Student: The target is an Immunity protein 30 domain-containing protein from Flavobacterium: MNIKKLFSFSKKAKIFNLFDKAIETKSSEILLKALHFVFKEQIDLDYVNYFMRLLPEAWHEEHEEIINLIWLHNLNDDVFSDVLYLIAVNPETYRKYDDENESTLRKCIHVLREINSEKSNLYIEKLKSLNNPNVYFALENYN

The starting binder is a nanobody: DVQLQASGGGSVQAGGSLRLSCVASQNINSFFVMGWYRQVPGSQRERVALIGKEIIDYAGSVEGRFTISRDNAKNSIYLQMNNLKPEDSAVYYCRAEGYFDYWGQGTQVTVSS

Predicted structure:
Amino acid sequence: MNIKKLFSFSKKAKIFNLFDKAIETKSSEILLKALHFVFKEQIDLDYVNYFMRLLPEAWHEEHEEIINLIWLHNLNDDVFSDVLYLIAVNPETYRKYDDENESTLRKCIHVLREINSEKSNLYIEKLKSLNNPNVYFALENYN
Amino acid sequence: DVQLQASGGGSVQAGGSLRLSCVASQNINSFFVMGWYRQVPGSQRERVALIGKEIIDYAGSVEGRFTISRDNAKNSIYLQMNNLKPEDSAVYYCRAEGYFDYWGQGTQVTVSS
């Protein structure tokens, strides 16, 4: 048995326990702690359920960080397309305290573009109609 | 890893000018967006100007007074700040956005009445 693999499995279980506790108690502090551990890990499809449960929630301010994890680790699954669009068009709910809220919009678009599904591409077309230059900042890296 | 070195801050009187520079340790064409942000102690960091490959965008409070530019050969972006006001006083940070986000250490701008 590879000792590194065993430690990685153990750490994953602890991270998931932190996610469970953060969701149960609606604790932004516990969520932030869990995400700091996740950032250094190999992230796989087991994380998709947690990210789907966290992304639509307004009790935390970690939406950009979760989107970064999806993007960086190529978890570009169409299951995220609806919630990415929701975050992109609702800055007052999901991004209002972040002076980088336009970076969150750009990252939503990066992931929607990487998903490259019929649904995600329709969402990109809807976002283009907003006349927000940050949509075009994100898209100019794909053409 | 990527390092961003911001410089060019200083003290000026209202109506004066400063030019900020940010030098990256790698080719800036590899970033999707670069820009300048500023922060007054105890407040959120706020966007000042963004520059992509061809698109530029400014915060409304600085539009017409500040000009962002880049020089790919020198791996640098710049912020020309004209007609400075006391409310422009802040620490100015450059930022580069790729898969990872990188921040410079900041450079202080102080505008006195």

Where do they meet?

Tutor: All structures and outcomes here are predicted, not measured, and numbering is sequential rather than by an antibody scheme. The binder's CDR1 and CDR3 meet at target Trp71, with CDR3 also covering Phe39 and Leu72. CDR2 lies along the target from Tyr136 to Asn141, while charged CDR3 residues face target Glu64, Glu100, Arg106 and Lys107.

Student: Call the best design so far the template. How does the mutant E54I/Y99M compare with it?

Tutor: Predicted binding is much weaker. In the template, binder Glu54 makes a backbone hydrogen bond to target Glu140, and binder Tyr99 rests against target Trp71 and Leu72. The mutant cannot be placed reliably, and neither substitution can be blamed alone.

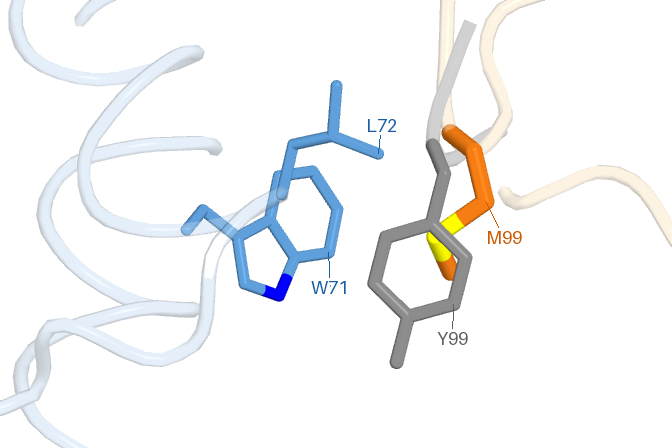
Y99M laid onto the template's pose, with the old side chain gray, the new one orange, and target Trp71 and Leu72 blue. In every panel, a dashed line is a polar contact in that particular model; a bond that most other predictions lack is treated as absent in the text.

Student: What about F32L/D57F?

Tutor: A large predicted loss. Binder Phe32 in CDR1 contacts target Trp71, His110 and Asn141, and binder Asp57 in CDR2 touches target Phe137. One position loses a ring and the other gains one, but without a dependable pose their effects are unclear.

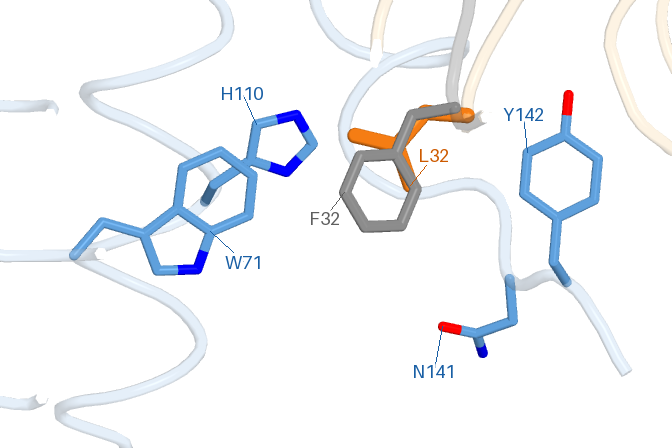
F32L beside target Trp71, His110, Asn141 and Tyr142.

Student: And V33I/R95K/Y99S?

Tutor: The modelled interface deteriorates. Binder Val33, against target Phe137, grows larger. Binder Arg95, salt-bridged to target Glu100, changes shape but keeps its charge, and position 99 loses its ring. The mutant's placement is uncertain, as is the cause.

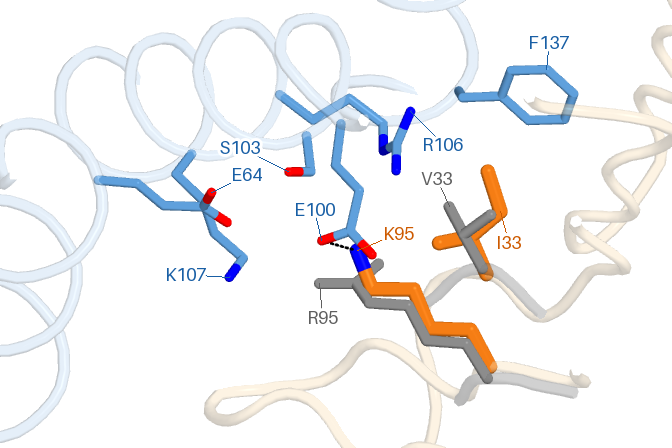
R95K and V33I with target Glu100, Arg106, Lys107 and Phe137.

Student: What does K53V do in CDR2?

Tutor: The modelled interface improves, and this becomes the template. Binder Lys53 hydrogen-bonds to target Asn141. Valine gives that up, keeps the backbone bond to target Glu140, and nestles against Glu140 and Tyr142. Binder Arg47 and Ile55 gain backbone hydrogen bonds to target Glu100 and Glu140, respectively, and binder Arg95 is no longer close to the positive target Lys107. A compact side chain may let the loop settle better.

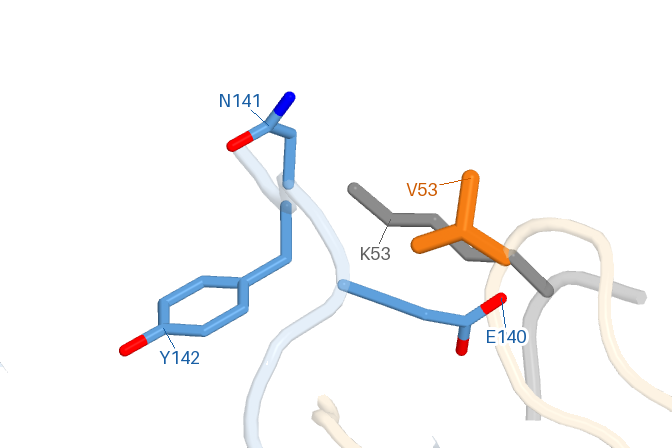
K53V beside target Glu140, Asn141 and Tyr142.

Student: How does L50Y fare?

Tutor: It is predicted to be very damaging. Binder Leu50 in CDR2 lies against target Phe137. Tyrosine may be too bulky there, although there is no trustworthy pose to confirm it.

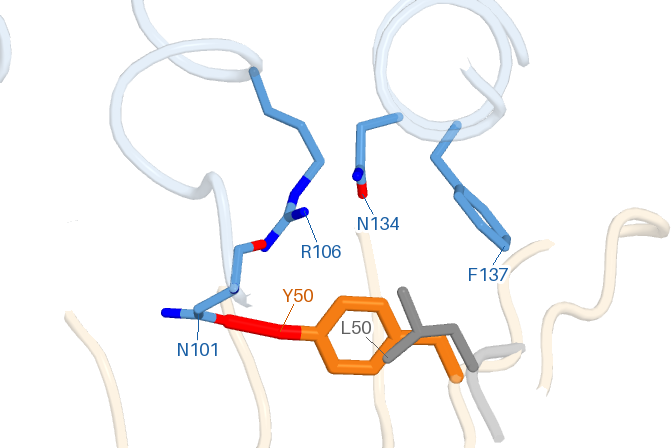
L50Y with target Asn101, Arg106, Asn134 and Phe137.

Student: And G52Y, in the same loop?

Tutor: The modelled interaction gets much weaker. Binder Gly52 only grazes target Phe137 and Glu140. The mutant's position is unresolved, but glycine fits tight spaces and unusual backbone angles, either of which might exclude tyrosine.

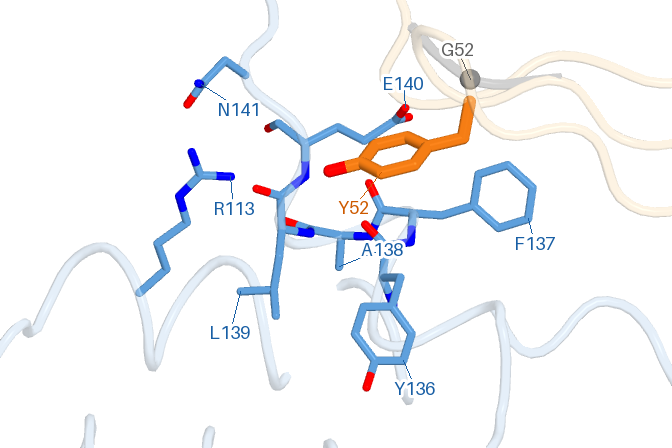
G52Y laid onto the template's pose, near target Tyr136, Phe137 and Glu140.

Student: What happens with E97Q in CDR3?

Tutor: Predicted binding is far weaker, with no reliable arrangement of the complex. Binder Glu97 forms a salt bridge with target Arg106 and touches Lys107. Glutamine is similar in size but neutral, which suggests that the negative charge matters.

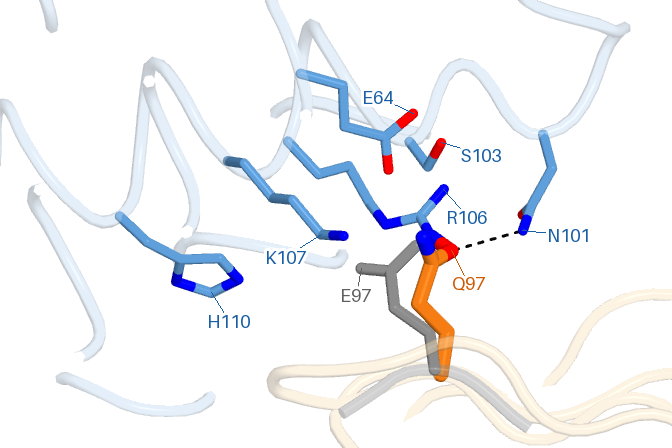
E97Q among target Ser103, Arg106, Lys107 and His110.

Student: What about F32Y/D101N?

Tutor: A predicted gain, and both substitutions enter the template. Binder Asp101 forms a salt bridge with target Lys107 but sits near the negative Glu64. Asparagine hydrogen-bonds to both, plausibly relieving repulsion. Binder Tyr32 keeps target Trp71 and His110 as neighbours and trades Tyr142 for Asn141, while binder Arg47 loses its backbone bond. The gain cannot be assigned to either substitution alone.

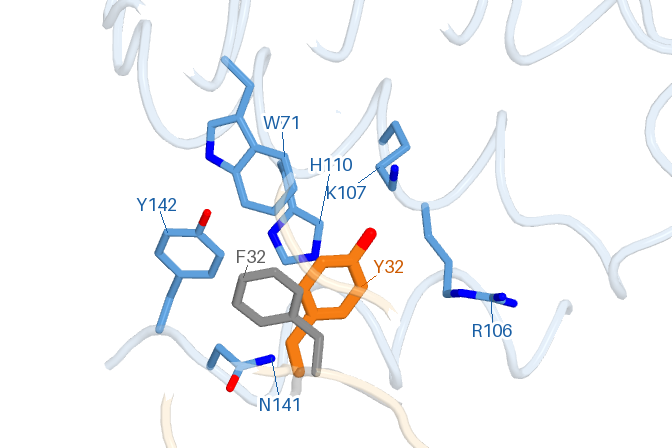
F32Y with target Trp71, His110, Asn141 and Tyr142.

Student: How does F100E compare?

Tutor: The modelled interface deteriorates sharply. Binder Phe100 in CDR3 covers target Phe39 and Leu72. The new contacts are uncertain, but a carboxylate is probably a poor partner for these nonpolar side chains.

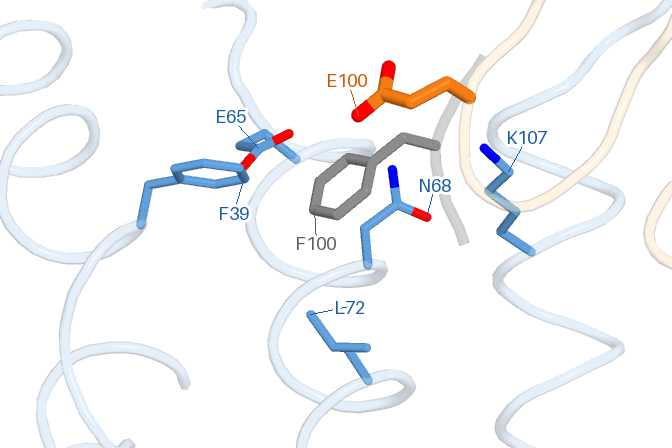
F100E near target Phe39, Asn68 and Leu72.

Student: And V33D in CDR1?

Tutor: That brings a large predicted loss and no credible pose. Binder Val33 offers target Phe137 a small hydrophobic surface. Aspartate would likely have to shed water to sit there, which is costly for a charged group.

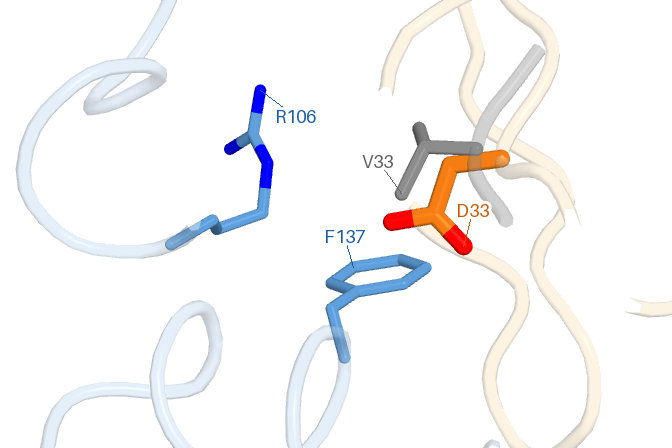
V33D laid onto the template's pose, beside target Arg106 and Phe137.

Student: What does G52A/Y99T do?

Tutor: It makes predicted binding much weaker. In this template, binder Tyr99 contacts target Trp71 and Leu72 and makes backbone hydrogen bonds to Asn68 and Lys107. Threonine offers less surface, while alanine adds a methyl at binder position 52. Either could matter, and the pose is too doubtful to tell.

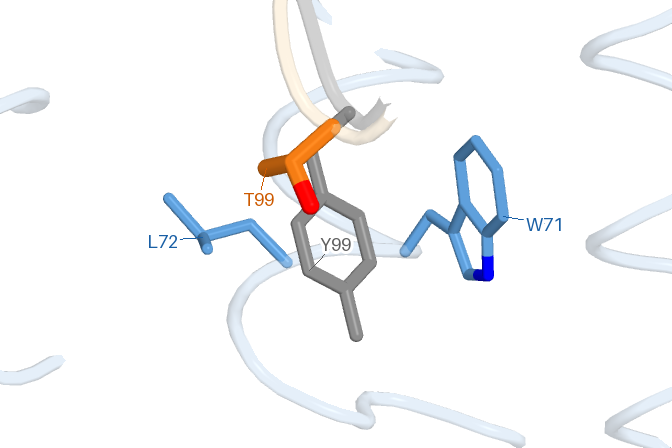
Y99T laid onto the template's pose, beside target Trp71 and Leu72.

Student: What about E97R?

Tutor: It is predicted to be highly damaging. The binder's acidic partner for target Arg106 becomes positive, next to target Lys107 as well. No dependable pose emerges, but together with E97Q this suggests a need for negative charge here.

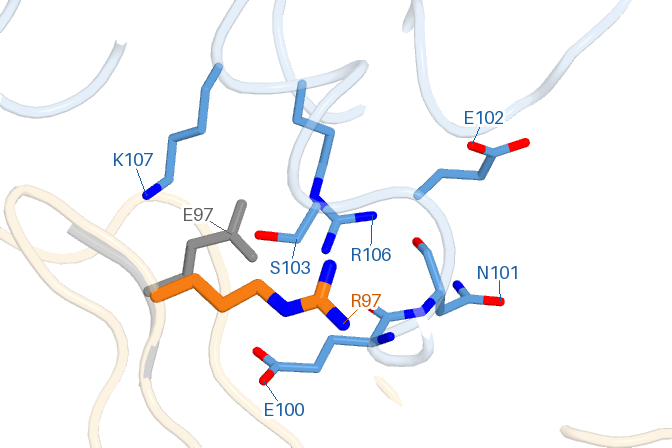
E97R laid onto the template's pose, near target Ser103, Arg106 and Lys107.

Student: And Y99I?

Tutor: The modelled interaction gets stronger, so Ile99 joins the template. It keeps the contacts with target Trp71 and Leu72 and the backbone bond to Lys107, and leans on Asn68 instead of hydrogen-bonding to it. This patch apparently accepts a nonpolar side chain without an aromatic ring.

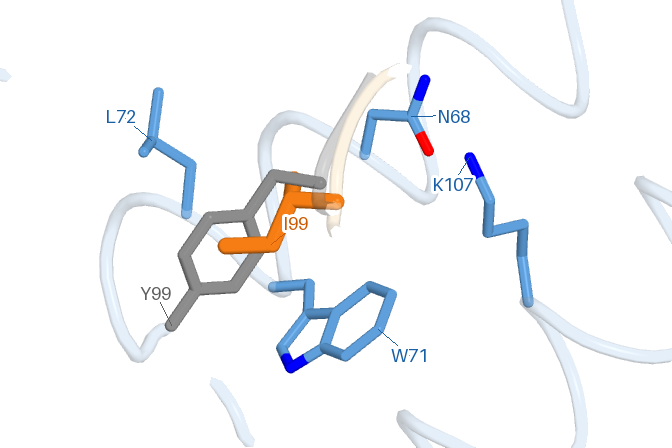
Y99I with target Asn68, Trp71, Leu72 and Lys107.

Student: How does L50Y/G52A/V53P fare?

Tutor: The predicted loss is large, and the binder's placement is unclear. All three alter CDR2 along target Phe137 and Glu140. L50Y is already unfavorable alone, and proline might disturb binder Val53's backbone bond to target Glu140, but their shares are unknown.

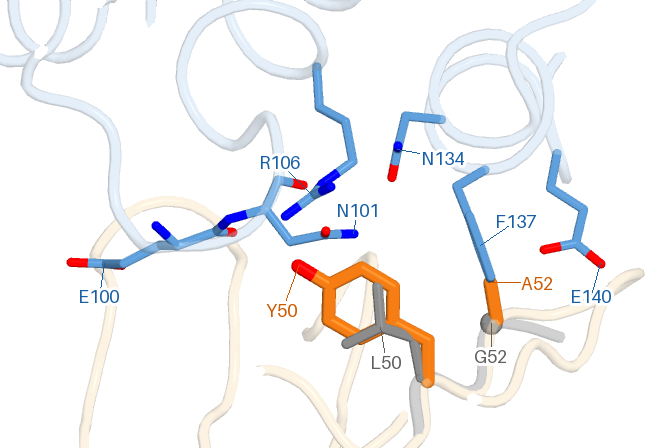
L50Y and G52A laid onto the template's pose, near target Asn134, Phe137 and Glu140.

Student: What happens with G52E/E97D/I99E?

Tutor: The modelled interface deteriorates greatly. The binder gains acids beside target Glu140 and the nonpolar Trp71 and Leu72, while its partner for target Arg106 gets shorter. Each is a plausible cost, though no reliable pose shows which applies.

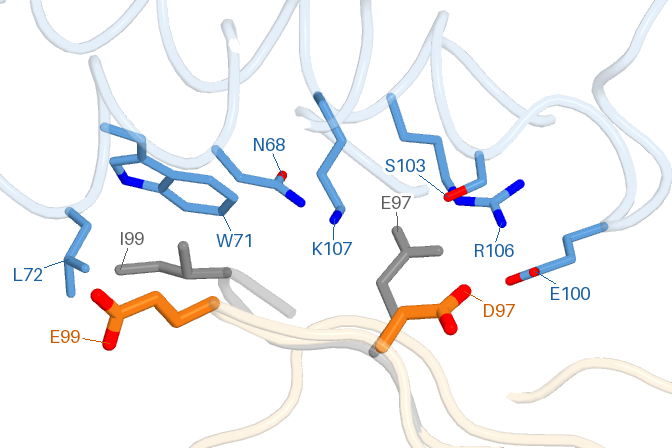
I99E and E97D laid onto the template's pose, with target Trp71, Leu72, Arg106 and Lys107.

Student: And I55V/R95T/E97D?

Tutor: Predicted binding is far weaker, with the geometry unresolved. Valine trims binder Ile55, which lies against target Tyr136, Phe137 and Glu140. Threonine cannot keep the salt bridge to target Glu100, and aspartate may fall short of target Arg106. E97D appears only in combinations, so that remains a guess.

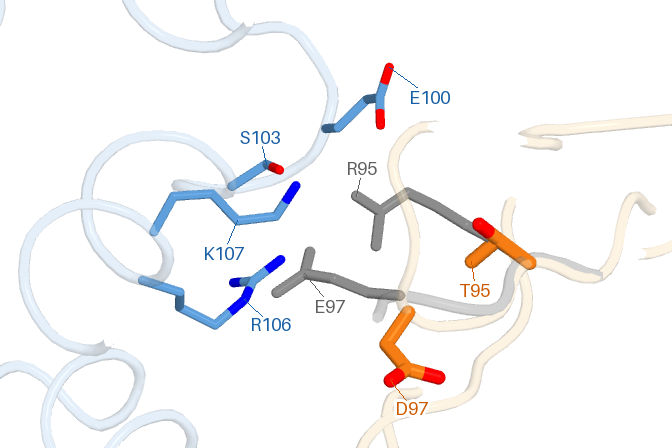
E97D and R95T laid onto the template's pose, with target Glu100, Ser103, Arg106 and Lys107.

Student: What about Y32I/I55L/I99P?

Tutor: This is predicted to be advantageous, and all three are carried forward. Binder Tyr32 touches target Trp71 and His110 in the template; Ile32 also reaches Arg106, Lys107, Ala138 and Tyr142. Binder Leu55 preserves its predecessor's contacts. Binder Pro99 stays against target Trp71 and Leu72 but loses the Asn68 contact and the backbone bond to Lys107, and binder Glu97 adds packing against target Arg106. The broader fit at position 32 may help, but no mutant isolates it.

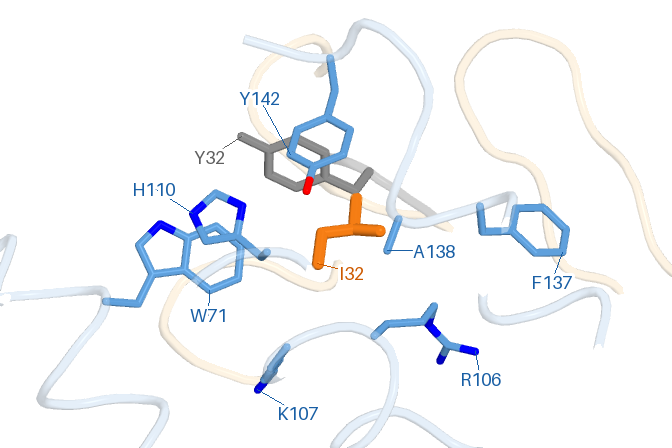
Y32I among target Trp71, Arg106, Lys107, His110, Ala138 and Tyr142.

Student: And I32F/P99K?

Tutor: The modelled interaction gets weaker. Binder Phe32 retains target Trp71, His110 and Tyr142 but loses Arg106, Lys107 and Ala138. Binder Lys99 still contacts target Trp71 and Leu72, adding a hydrogen bond to the Trp71 backbone and a backbone bond to Lys107. Lost packing or the new charge may outweigh those bonds.

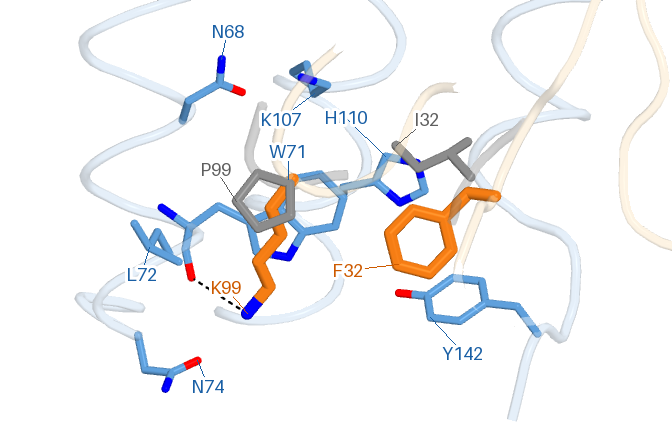
I32F and P99K with target Trp71, Leu72, Lys107, His110 and Tyr142.

Student: Which design is best overall?

Tutor: The one carrying F32I/K53V/I55L/Y99P/D101N. Its predicted binding is far stronger than the starting design's, and its interface is modelled with confidence: DVQLQASGGGSVQAGGSLRLSCVASQNINSFIVMGWYRQVPGSQRERVALIGVELIDYAGSVEGRFTISRDNAKNSIYLQMNNLKPEDSAVYYCRAEGPFNYWGQGTQVTVSS

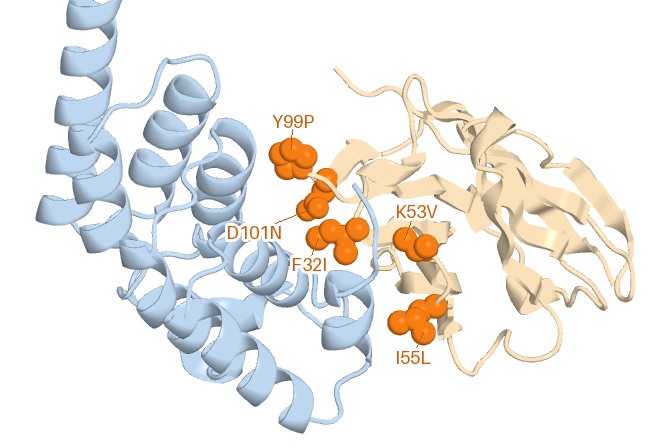
The whole final complex, with the target pale blue, the binder pale orange, and side chains that differ from the start as orange spheres.

Student: So what does this target want from a binder?

Tutor: The predictions favor nonpolar cover for target Phe39, Trp71 and Leu72, supplied by binder Phe100, isoleucine or proline at 99, and Ile32, which also reaches target His110 and Tyr142. Ile32 and Pro99 are supported only as part of a combination.

Along target Tyr136 to Tyr142, they favor modest aliphatic side chains at binder Val33, Val53 and Leu55 or Ile55, with backbone hydrogen bonds from CDR2 to target Glu140. Among polar residues, they favor binder Glu97 opposite target Arg106 and, less certainly, a neutral binder Asn101 between target Glu64 and Lys107.

They disfavor tyrosine at binder positions 50 and 52, acids at 33 and 100, and neutralizing or reversing the charge at 97.